Scientist: The surface this antibody Fv covers on nicotinamidase spans strands, loops and a helix, with acidic side chains around a hydrophobic patch.

The target is: MDSSVRALIVVDMQPDFMEGGPLATQAGASILPSVAERMKSEDYASIVATQDWHPAGHVSFASEHNAEPFSVIDLYGHDQVLWPDHCIQGTEGAALHPDLPWQRVSAIIRKGDNPRVDSYSGFLNNWGPDGNRPPTGLAGWLRERGITHVDCCGLARDFCVKWTAEDAAAAGFETRFLWTLTRPVDDGNDDNVRADLEKAGVQVLDTAG

The starting binder is: VH: QVQLQESGPGLVKPSETLSLTCTVSGKSLKNSLLHWVRQAPGKGLEWLGVIWPSGATKYNTPFTSRLTISVDTSKNQFSLKLSSVTAADTAVYYCARDTIPYILHWGQGTLVTVSS VL: EIVLTQSPDFQSVTPKEKVTITCRASQSVRRRLHWYQQKPDQSPKLLIKHASELNSGIPSRFSGSGSGTDFTLTINSLEAEDAATYYCQQNKAYPLTFGQGTKLEIK

Modelled complex:
């Protein structure tokens, strides 16, 4: 495959999603060396990072609703998981993790900055009040650079990485999901995540075998 | 793969406390909502309650005065205590792990008989 | 409390037939309605999540439809192994509730 048309999307590699953080994935920090190695490879014309970037009091926070984290509310006609407070703008936990070679990244897509709308995908926000998912601009950025193929890695497998990969495929990119370079919030979702990705036309790469 | 296994006495005397433990193997309980559900012989499924990772609980209304659900994350275990049991509490008791979004993964179930 | 009422309570069925089971909620659960299969002496097994999404590993002869208050589980071309009791379950509101069950037997 011609590397001149392939990008790597590194999703939400931030301390708040890792061990010790308020929304830790299962073994999230364990992928840091492998993600770093992938970012250093010659396989990509472009590397893009996404960064969860919420104002304090964001609508997705359980604390904003006096609710337990991992509860669900109806938000604009859709299910919204309520999270622990995480990735609050300007905090250490919202920073891109210092052990990754960010100097190799061409763009950083900050998402979830609208206080009223959550955003899992690097391509589209979640549903807003009007029933639409507002674009982030990532698809246009990639297309303008001649990218036709994307690889997705990062955190969390079952949310932001999954939604990013599905939206990439729906936007017309040939999409690969680097399974072993992701970690989930809840690995009980893994079989359904894999099935959903395959149904969306995403190629799931599992090199652990 | 997550596995859940209920354990505890199969026979409990009336007026005593029914106590069960659910052990979750292979995975941390940190991000899981954890449920107890029961099924009386020949009857349907009845939700008892849930515990969040924070330790917060919700119980089904008939059980609010008798039911305690707790979690021990260091042992990957959560437990059920149901006080003041009667024959009506005879059932198969299931523990379940709630994934996000909302898939219950059930244990094998354990029969508890309340009898003198 | 949201009451779920299934229909029928019991049905005797022949292999290869199409089977339809309904679940009606006392108030809207939107799409937060799930279907479980329970065989004798086994724990419940998730078939359909979120009204219509087939769970991983479940045969495609199973399907679900509906939203709001009226939901349907369909088994297209029933197989002998589908003899079981089927439950709908909602998680829109606490307490979580189940339908009373629909028992399918093979003739």
């Amino acid at each position: 495959m011609d590397s001149s048309v392939r990008a790597l999307i590194v999703v939400d590699m931030q301390p708040d999603f890792m061990e010790g953080g308020p929304l830790a994935t299962q073994a999230g920090a364990s992928i840091l060396p492998s993600v770093a190695e992938r970012m250093k490879s010659e396989d990509y014309a472009s590397i893009v990072a996404t960064q969860d970037w919420h104002p304090a009091g964001h609508v997705s926070f359980a604390s904003e609703h006096n609710a337990e984290p991992f509860s669900v509310i109806d938000l604009y006609g859709h299910d919204q998981v309520l999270w622990p407070d995480h990735c609050i703008q300007g905090t250490e936990g919202a920073a891109l993790h210092p052990d990754l070679p960010w100097q190799r990244v061409s763009a950083i897509i900050r998402k979830g900055d609208n206080p009223r709308v959550d955003s899992y995908s690097g391509f589209l926000n979640n549903w807003g009040p009007d029933g639409n998912r507002p674009p982030t601009g990532l698809a246009g950025w990639l297309r303008e650079r001649g990218i036709t193929h994307v690889d997705c890695c990062g955190l969390a497998r079952d949310f932001c990485v999954k939604w990013t990969a599905e939206d990439a495929a729906a936007a017309g990119f040939e999409t690969r999901f680097l399974w072993t370079l992701t970690r989930p919030v809840d690995d009980g979702n893994d079989d359904n995540v894999r099935a959903d990705l395959e149904k969306a036309g995403v190629q799931v790469l599992d090199t652990a075998g | 793969q997550v596995q859940l296994q209920e354990s505890g006495p199969g026979l409990v005397k009336p007026s005593e406390t029914l106590s069960l433990t659910c052990t979750v193997s292979g995975k941390s309980l940190k991000n899981s909502l954890l449920h107890w559900v029961r099924q009386a012989p020949g009857k349907g499924l009845e939700w008892l309650g849930v515990i969040w990772p924070s330790g917060a609980t919700k119980y089904n209304t008939p059980f609010t005065s008798r039911l305690t659900i707790s979690v021990d994350t260091s042992k990957n275990q959560f437990s059920l205590k149901l006080s003041s049991v009667t024959a009506a509490d005879t059932a198969v008791y299931y523990c379940a792990r709630d994934t996000i979004p909302y898939i219950l993964h059930w244990g094998q179930g354990t029969l508890v008989t309340v009898s003198s | 409390e949201i009451v779920l009422t299934q229909s029928p309570d019991f049905q005797s069925v022949t292999p290869k037939e199409k089977v339809t089971i309904t679940c009606r909620a006392s108030q809207s659960v939107r799409r937060r309605l799930h279907w479980y299969q329970q065989k004798p002496d086994q724990s419940p097994k998730l078939l359909i999540k979120h009204a219509s999404e087939l769970n991983s590993g479940i045969p495609s002869r199973f399907s679900g439809s509906g939203s709001g208050t009226d939901f349907t589980l369909t088994i297209n071309s029933l197989e002998a192994e589908d003899a079981a009791t089927y439950y709908c379950q909602q998680n829109k509101a606490y307490p979580l509730t189940f339908g009373q069950g629909t028992k399918l037997e093979i003739k």

Colleague: Structures and outcomes alike are computed, with no experiment behind them. Numbering is sequential along each chain, and binder residues are marked heavy or light.

Scientist: Does the candidate with heavy K27F and T99D bind more tightly than the start?

Colleague: No, predicted binding is far weaker. Heavy K27 in CDR-H1 originally forms a salt bridge with target D187, while heavy T99 in CDR-H3 touches target D186 and G188 and hydrogen-bonds to N189. The candidate has no reliable placement. Aspartate beside target D186 may be repelled, but the pair leaves the cause open.

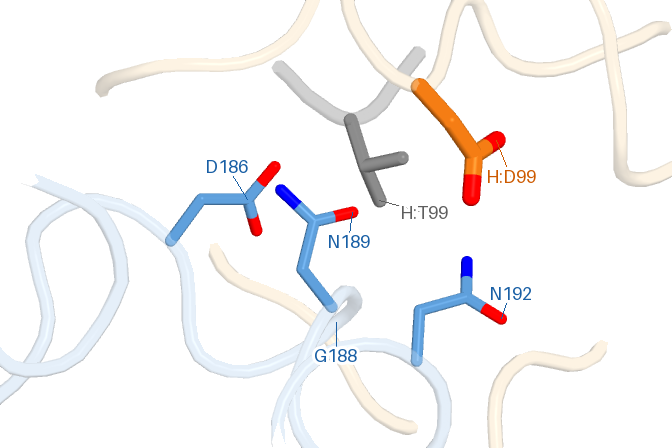
Heavy T99D near target D186, G188 and N189, with the old side chain gray, the new orange and target residues blue. In every panel, a dashed line is a polar contact in that particular model; some don't hold up in repeat predictions, and the text doesn't count them.

Scientist: Does light R32K improve affinity?

Colleague: No, predicted affinity is steady. This CDR-L1 arginine rests against target V72 and D79. Lysine trades that packing for a salt bridge with D79, apparently an even exchange.

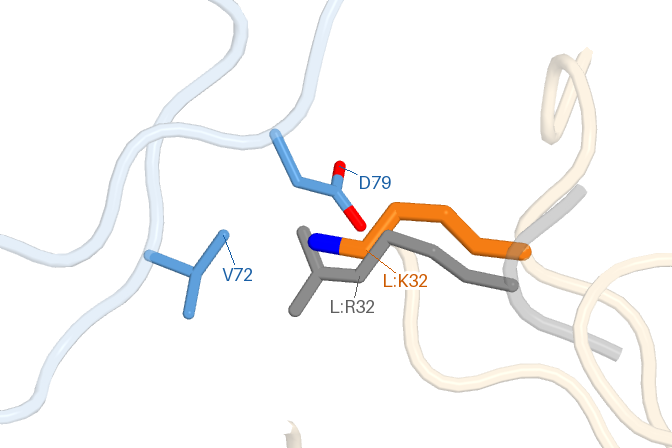
Light R32K with target V72 and D79.

Scientist: What is the impact of heavy K27F with A56S?

Colleague: Negative, most likely. Phenylalanine only grazes target D187, losing the salt bridge, and heavy N31 leaves target F70. Serine in CDR-H2 keeps alanine's contact with target E68 and adds a hydrogen bond, so an extra bond is no guarantee of improvement.

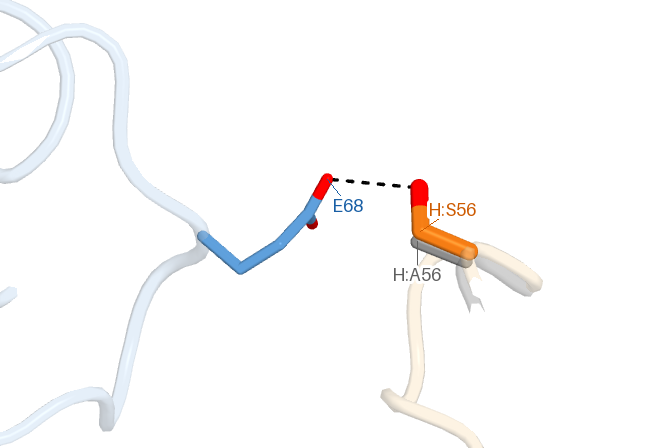
Heavy A56S with target E68.

Scientist: Is heavy T99N better, worse or equivalent?

Colleague: Equivalent, as modelled. Asparagine still touches target G188 but hydrogen-bonds to D186 instead of N189. Heavy R97 loses its bridge to target D187, perhaps offset by new packing from heavy H105 and light S56.

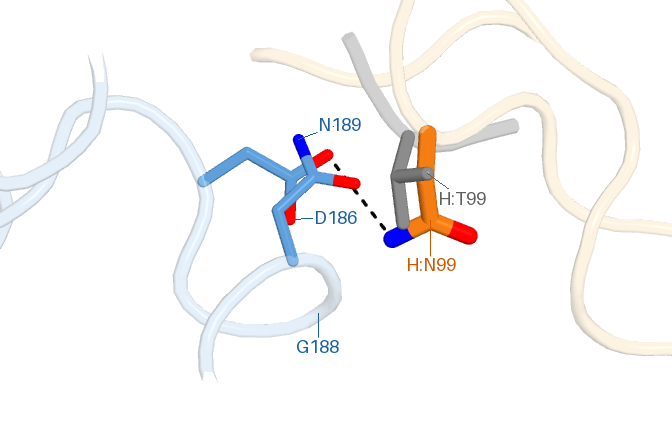
Heavy T99N with target D186, G188 and N189.

Scientist: Can I order heavy K27F alone without losing binding?

Colleague: Yes, binding is expected to hold. The bridge to target D187 goes, while the heavy I100 backbone gains a hydrogen bond to target D186. That casts suspicion on heavy T99D and A56S in the earlier pairs, though neither appears alone.

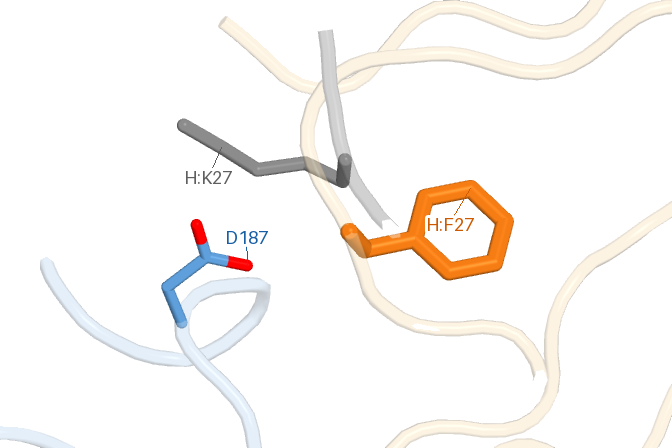
Heavy K27F with target D187.

Scientist: Do heavy R97N and light R30D together cost us anything?

Colleague: Yes, predicted binding drops. Heavy R97 bridges target D186 and D187, whereas asparagine makes no lasting contact. Light R30 pairs with target D74 and bonds to the G77 backbone, whereas aspartate puts like charges together. Both remove positive charge facing acids, so either could be responsible.

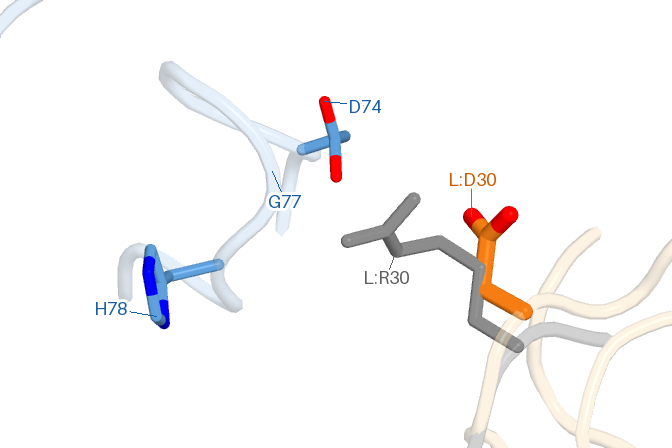
Light R30D with target D74, G77 and H78.

Scientist: Does heavy W52M bind more tightly?

Colleague: No, modelled binding is far weaker. The CDR-H2 tryptophan lies against target E68, and with methionine the binder's placement becomes uncertain. A flexible chain may be a poor substitute for a broad ring.

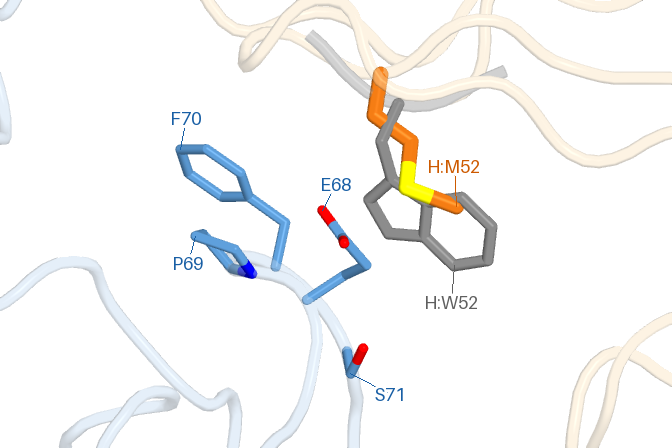
Heavy W52M with target E68 through S71.

Scientist: Does heavy W52S improve affinity?

Colleague: No, predicted affinity falls sharply, again without a dependable binding arrangement. Small, polar serine presumably cannot replace the ring's packing against target E68.

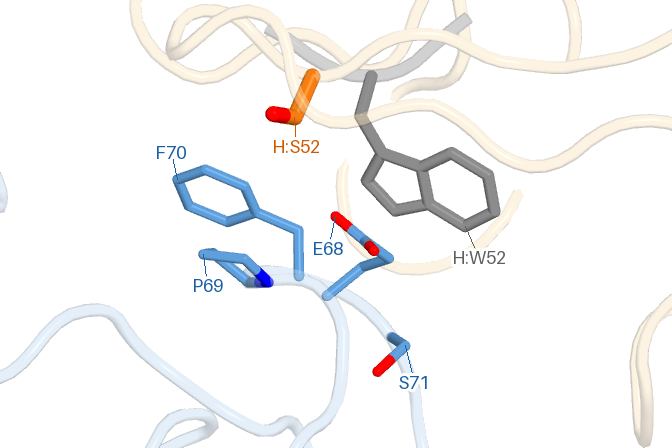
Heavy W52S with target E68 through S71.

Scientist: How would you describe the impact of heavy W52F?

Colleague: Positive, by prediction, and this becomes the working design. Phenylalanine preserves the contact with target E68, and the heavy I100 backbone gains a hydrogen bond to target D186. Given methionine and serine, I infer that this position needs an aromatic ring, with the smaller one fitting better.

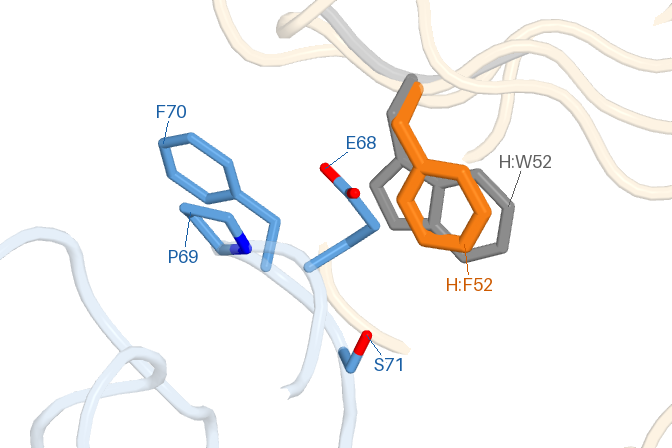
Heavy W52F with target E68 through S71.

Scientist: Evaluate heavy S32V against that working design.

Colleague: A better binder, as computed, so it is carried forward. Serine in CDR-H1 hardly reaches target D186, while valine packs against it. Heavy T99 shifts its packing to target N189, and heavy K27 and H105 meet target G188. Valine may fill a gap, although the heavy I100 bond to target D186 disappears.

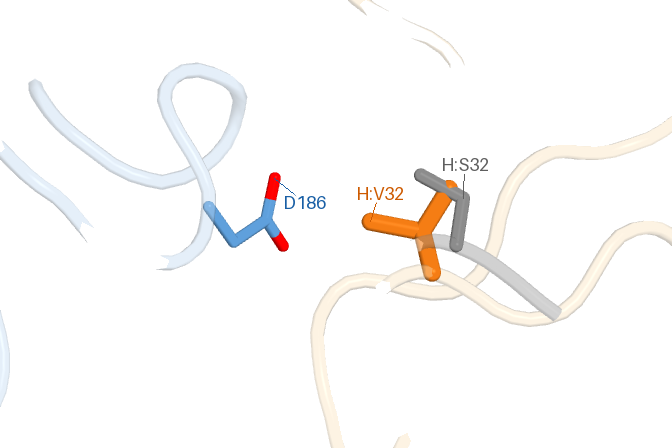
Heavy S32V with target D186.

Scientist: Can I order light R32Y without worrying about binding?

Colleague: No, binding is predicted to drop steeply. Tyrosine hydrogen-bonds to target D79 but gives up arginine's packing and backbone bond at V72. Light N55 and S56 also lose their bonds to target N192, suggesting that the ring disturbs how the light chain sits.

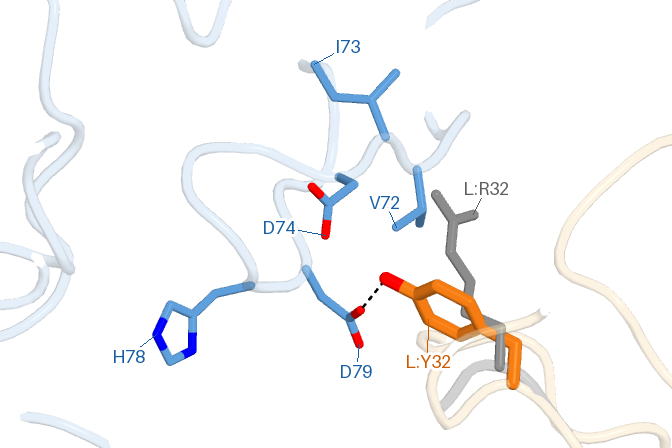
Light R32Y with target V72, D74 and D79.

Scientist: Is there a cost to heavy S28Y with light S56V?

Colleague: No, predicted binding holds. Tyrosine packs against target Q26 but loses serine's hydrogen bonds to Q26 and D187. Valine in CDR-L2 keeps the contacts with target D191 and N192 and reaches A195 on the same helix. Gains and losses may cancel, and the working design stays.

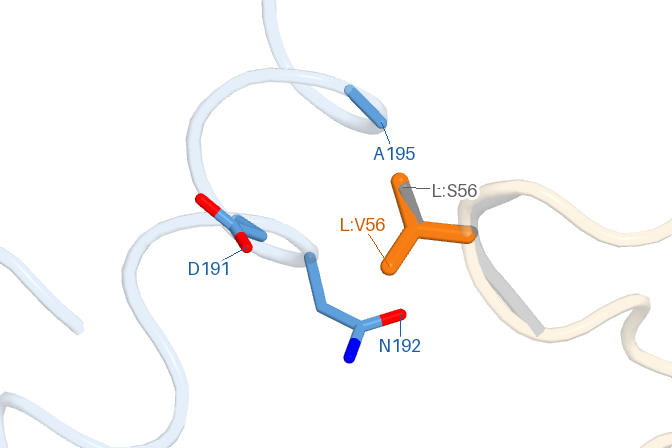
Light S56V with target D191, N192 and A195.

Scientist: Does the candidate with heavy P101L and light H50Q bind more tightly?

Colleague: Yes, it is predicted to, and both substitutions join the working design. Leucine, like proline, contacts target V72. Glutamine hydrogen-bonds to target D79, which histidine only brushes. Heavy L104 also meets target N189, while light R32 loses its bond to the target V72 backbone. The new hydrogen bond plausibly helps, but neither substitution can claim the gain alone.

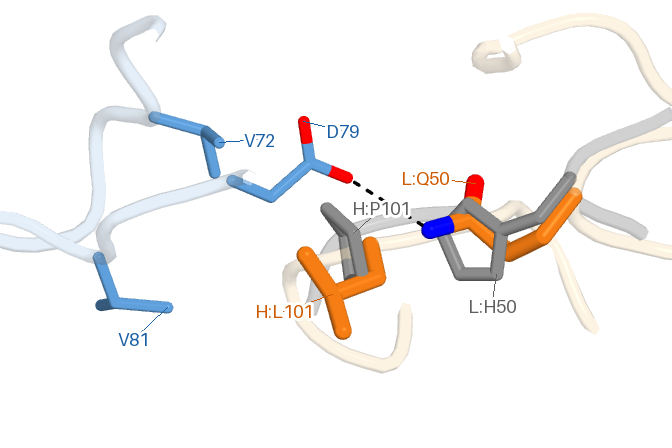
Heavy P101L and light H50Q with target V72, D79 and V81.

Scientist: Does light R32I improve affinity?

Colleague: No, computed affinity drops. Isoleucine touches target D79 but loses V72, and light R30 loses its bond to target G77. Lysine also lacks the V72 contact yet is tolerated in the starting design, so a long, positive side chain may matter more than that packing.

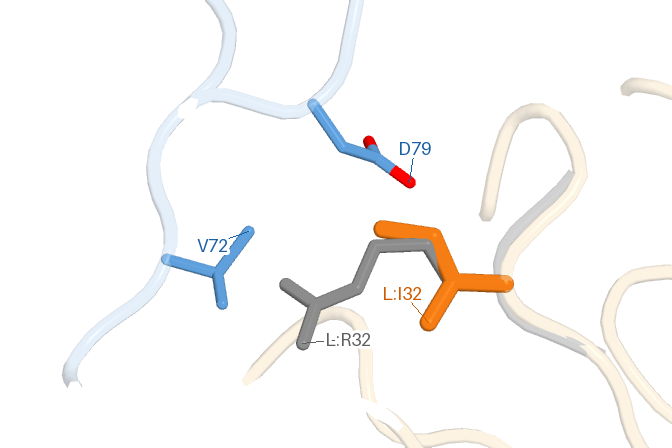
Light R32I with target V72 and D79.

Scientist: What impact does heavy S28D have?

Colleague: Negligible, most likely, so it is not kept. Serine bonds to target Q26 and D187, while aspartate holds only Q26, through packing and a backbone hydrogen bond. Heavy K27 loses contacts with target D187 and G188, but new packing on target F70 and W83 may compensate.

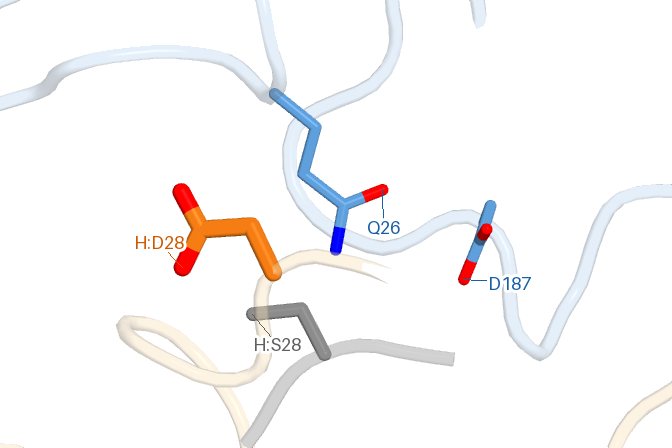
Heavy S28D with target Q26 and D187.

Scientist: Is heavy P53Y with Y102N better, worse or equivalent?

Colleague: A far worse binder, as modelled. Heavy P53 sits against target F70, and heavy Y102 hydrogen-bonds to target N189. Neither replacement keeps a stable contact. Losing proline's rigidity or tyrosine's reach could explain it, but their shares cannot be separated.

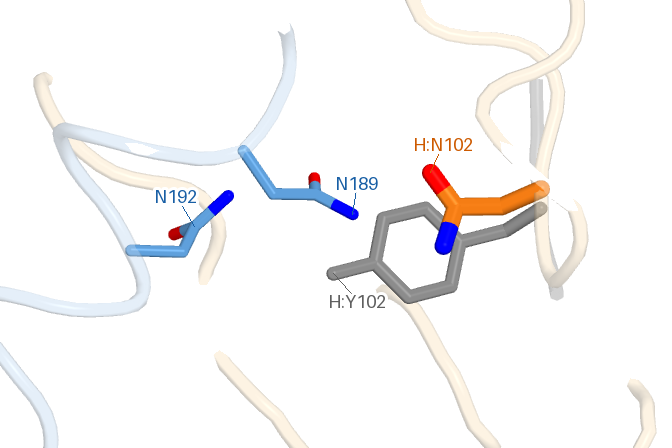
Heavy Y102N with target N189 and N192.

Scientist: Which design is best overall?

Colleague: The one carrying heavy S32V, W52F and P101L with light H50Q, predicted to bind far better than the start.

Its sequence is: VH: QVQLQESGPGLVKPSETLSLTCTVSGKSLKNVLLHWVRQAPGKGLEWLGVIFPSGATKYNTPFTSRLTISVDTSKNQFSLKLSSVTAADTAVYYCARDTILYILHWGQGTLVTVSS VL: EIVLTQSPDFQSVTPKEKVTITCRASQSVRRRLHWYQQKPDQSPKLLIKQASELNSGIPSRFSGSGSGTDFTLTINSLEAEDAATYYCQQNKAYPLTFGQGTKLEIK

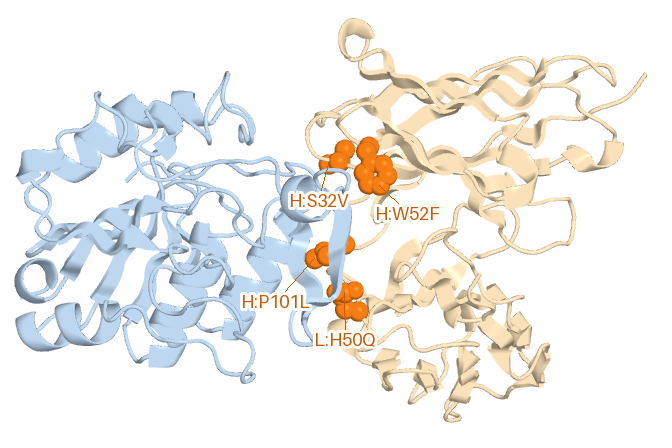
The final complex, with the target pale blue, the binder pale orange and side chains that differ from the start as orange spheres.

Scientist: So what does this target want from a binder?

Colleague: The predictions favor hydrophobic packing surrounded by partners for the target's acids. Heavy P53, I100 and L101 cover the patch formed by target F70, V72, V81 and F159. Phenylalanine is preferred at heavy 52, against target E68, and valine at heavy 32, against target D186. Heavy R97 and light R30 supply salt bridges, and light 32 suits arginine or lysine. Light Q50 and heavy Y102 provide hydrogen bonds, though the evidence for them comes from paired substitutions.

They disfavor methionine or serine at heavy 52, tyrosine or isoleucine at light 32, and replacing heavy P53 and Y102 together. Placing aspartate opposite target D74 or D186 is probably best avoided too. Heavy 27 and 28 appear more forgiving.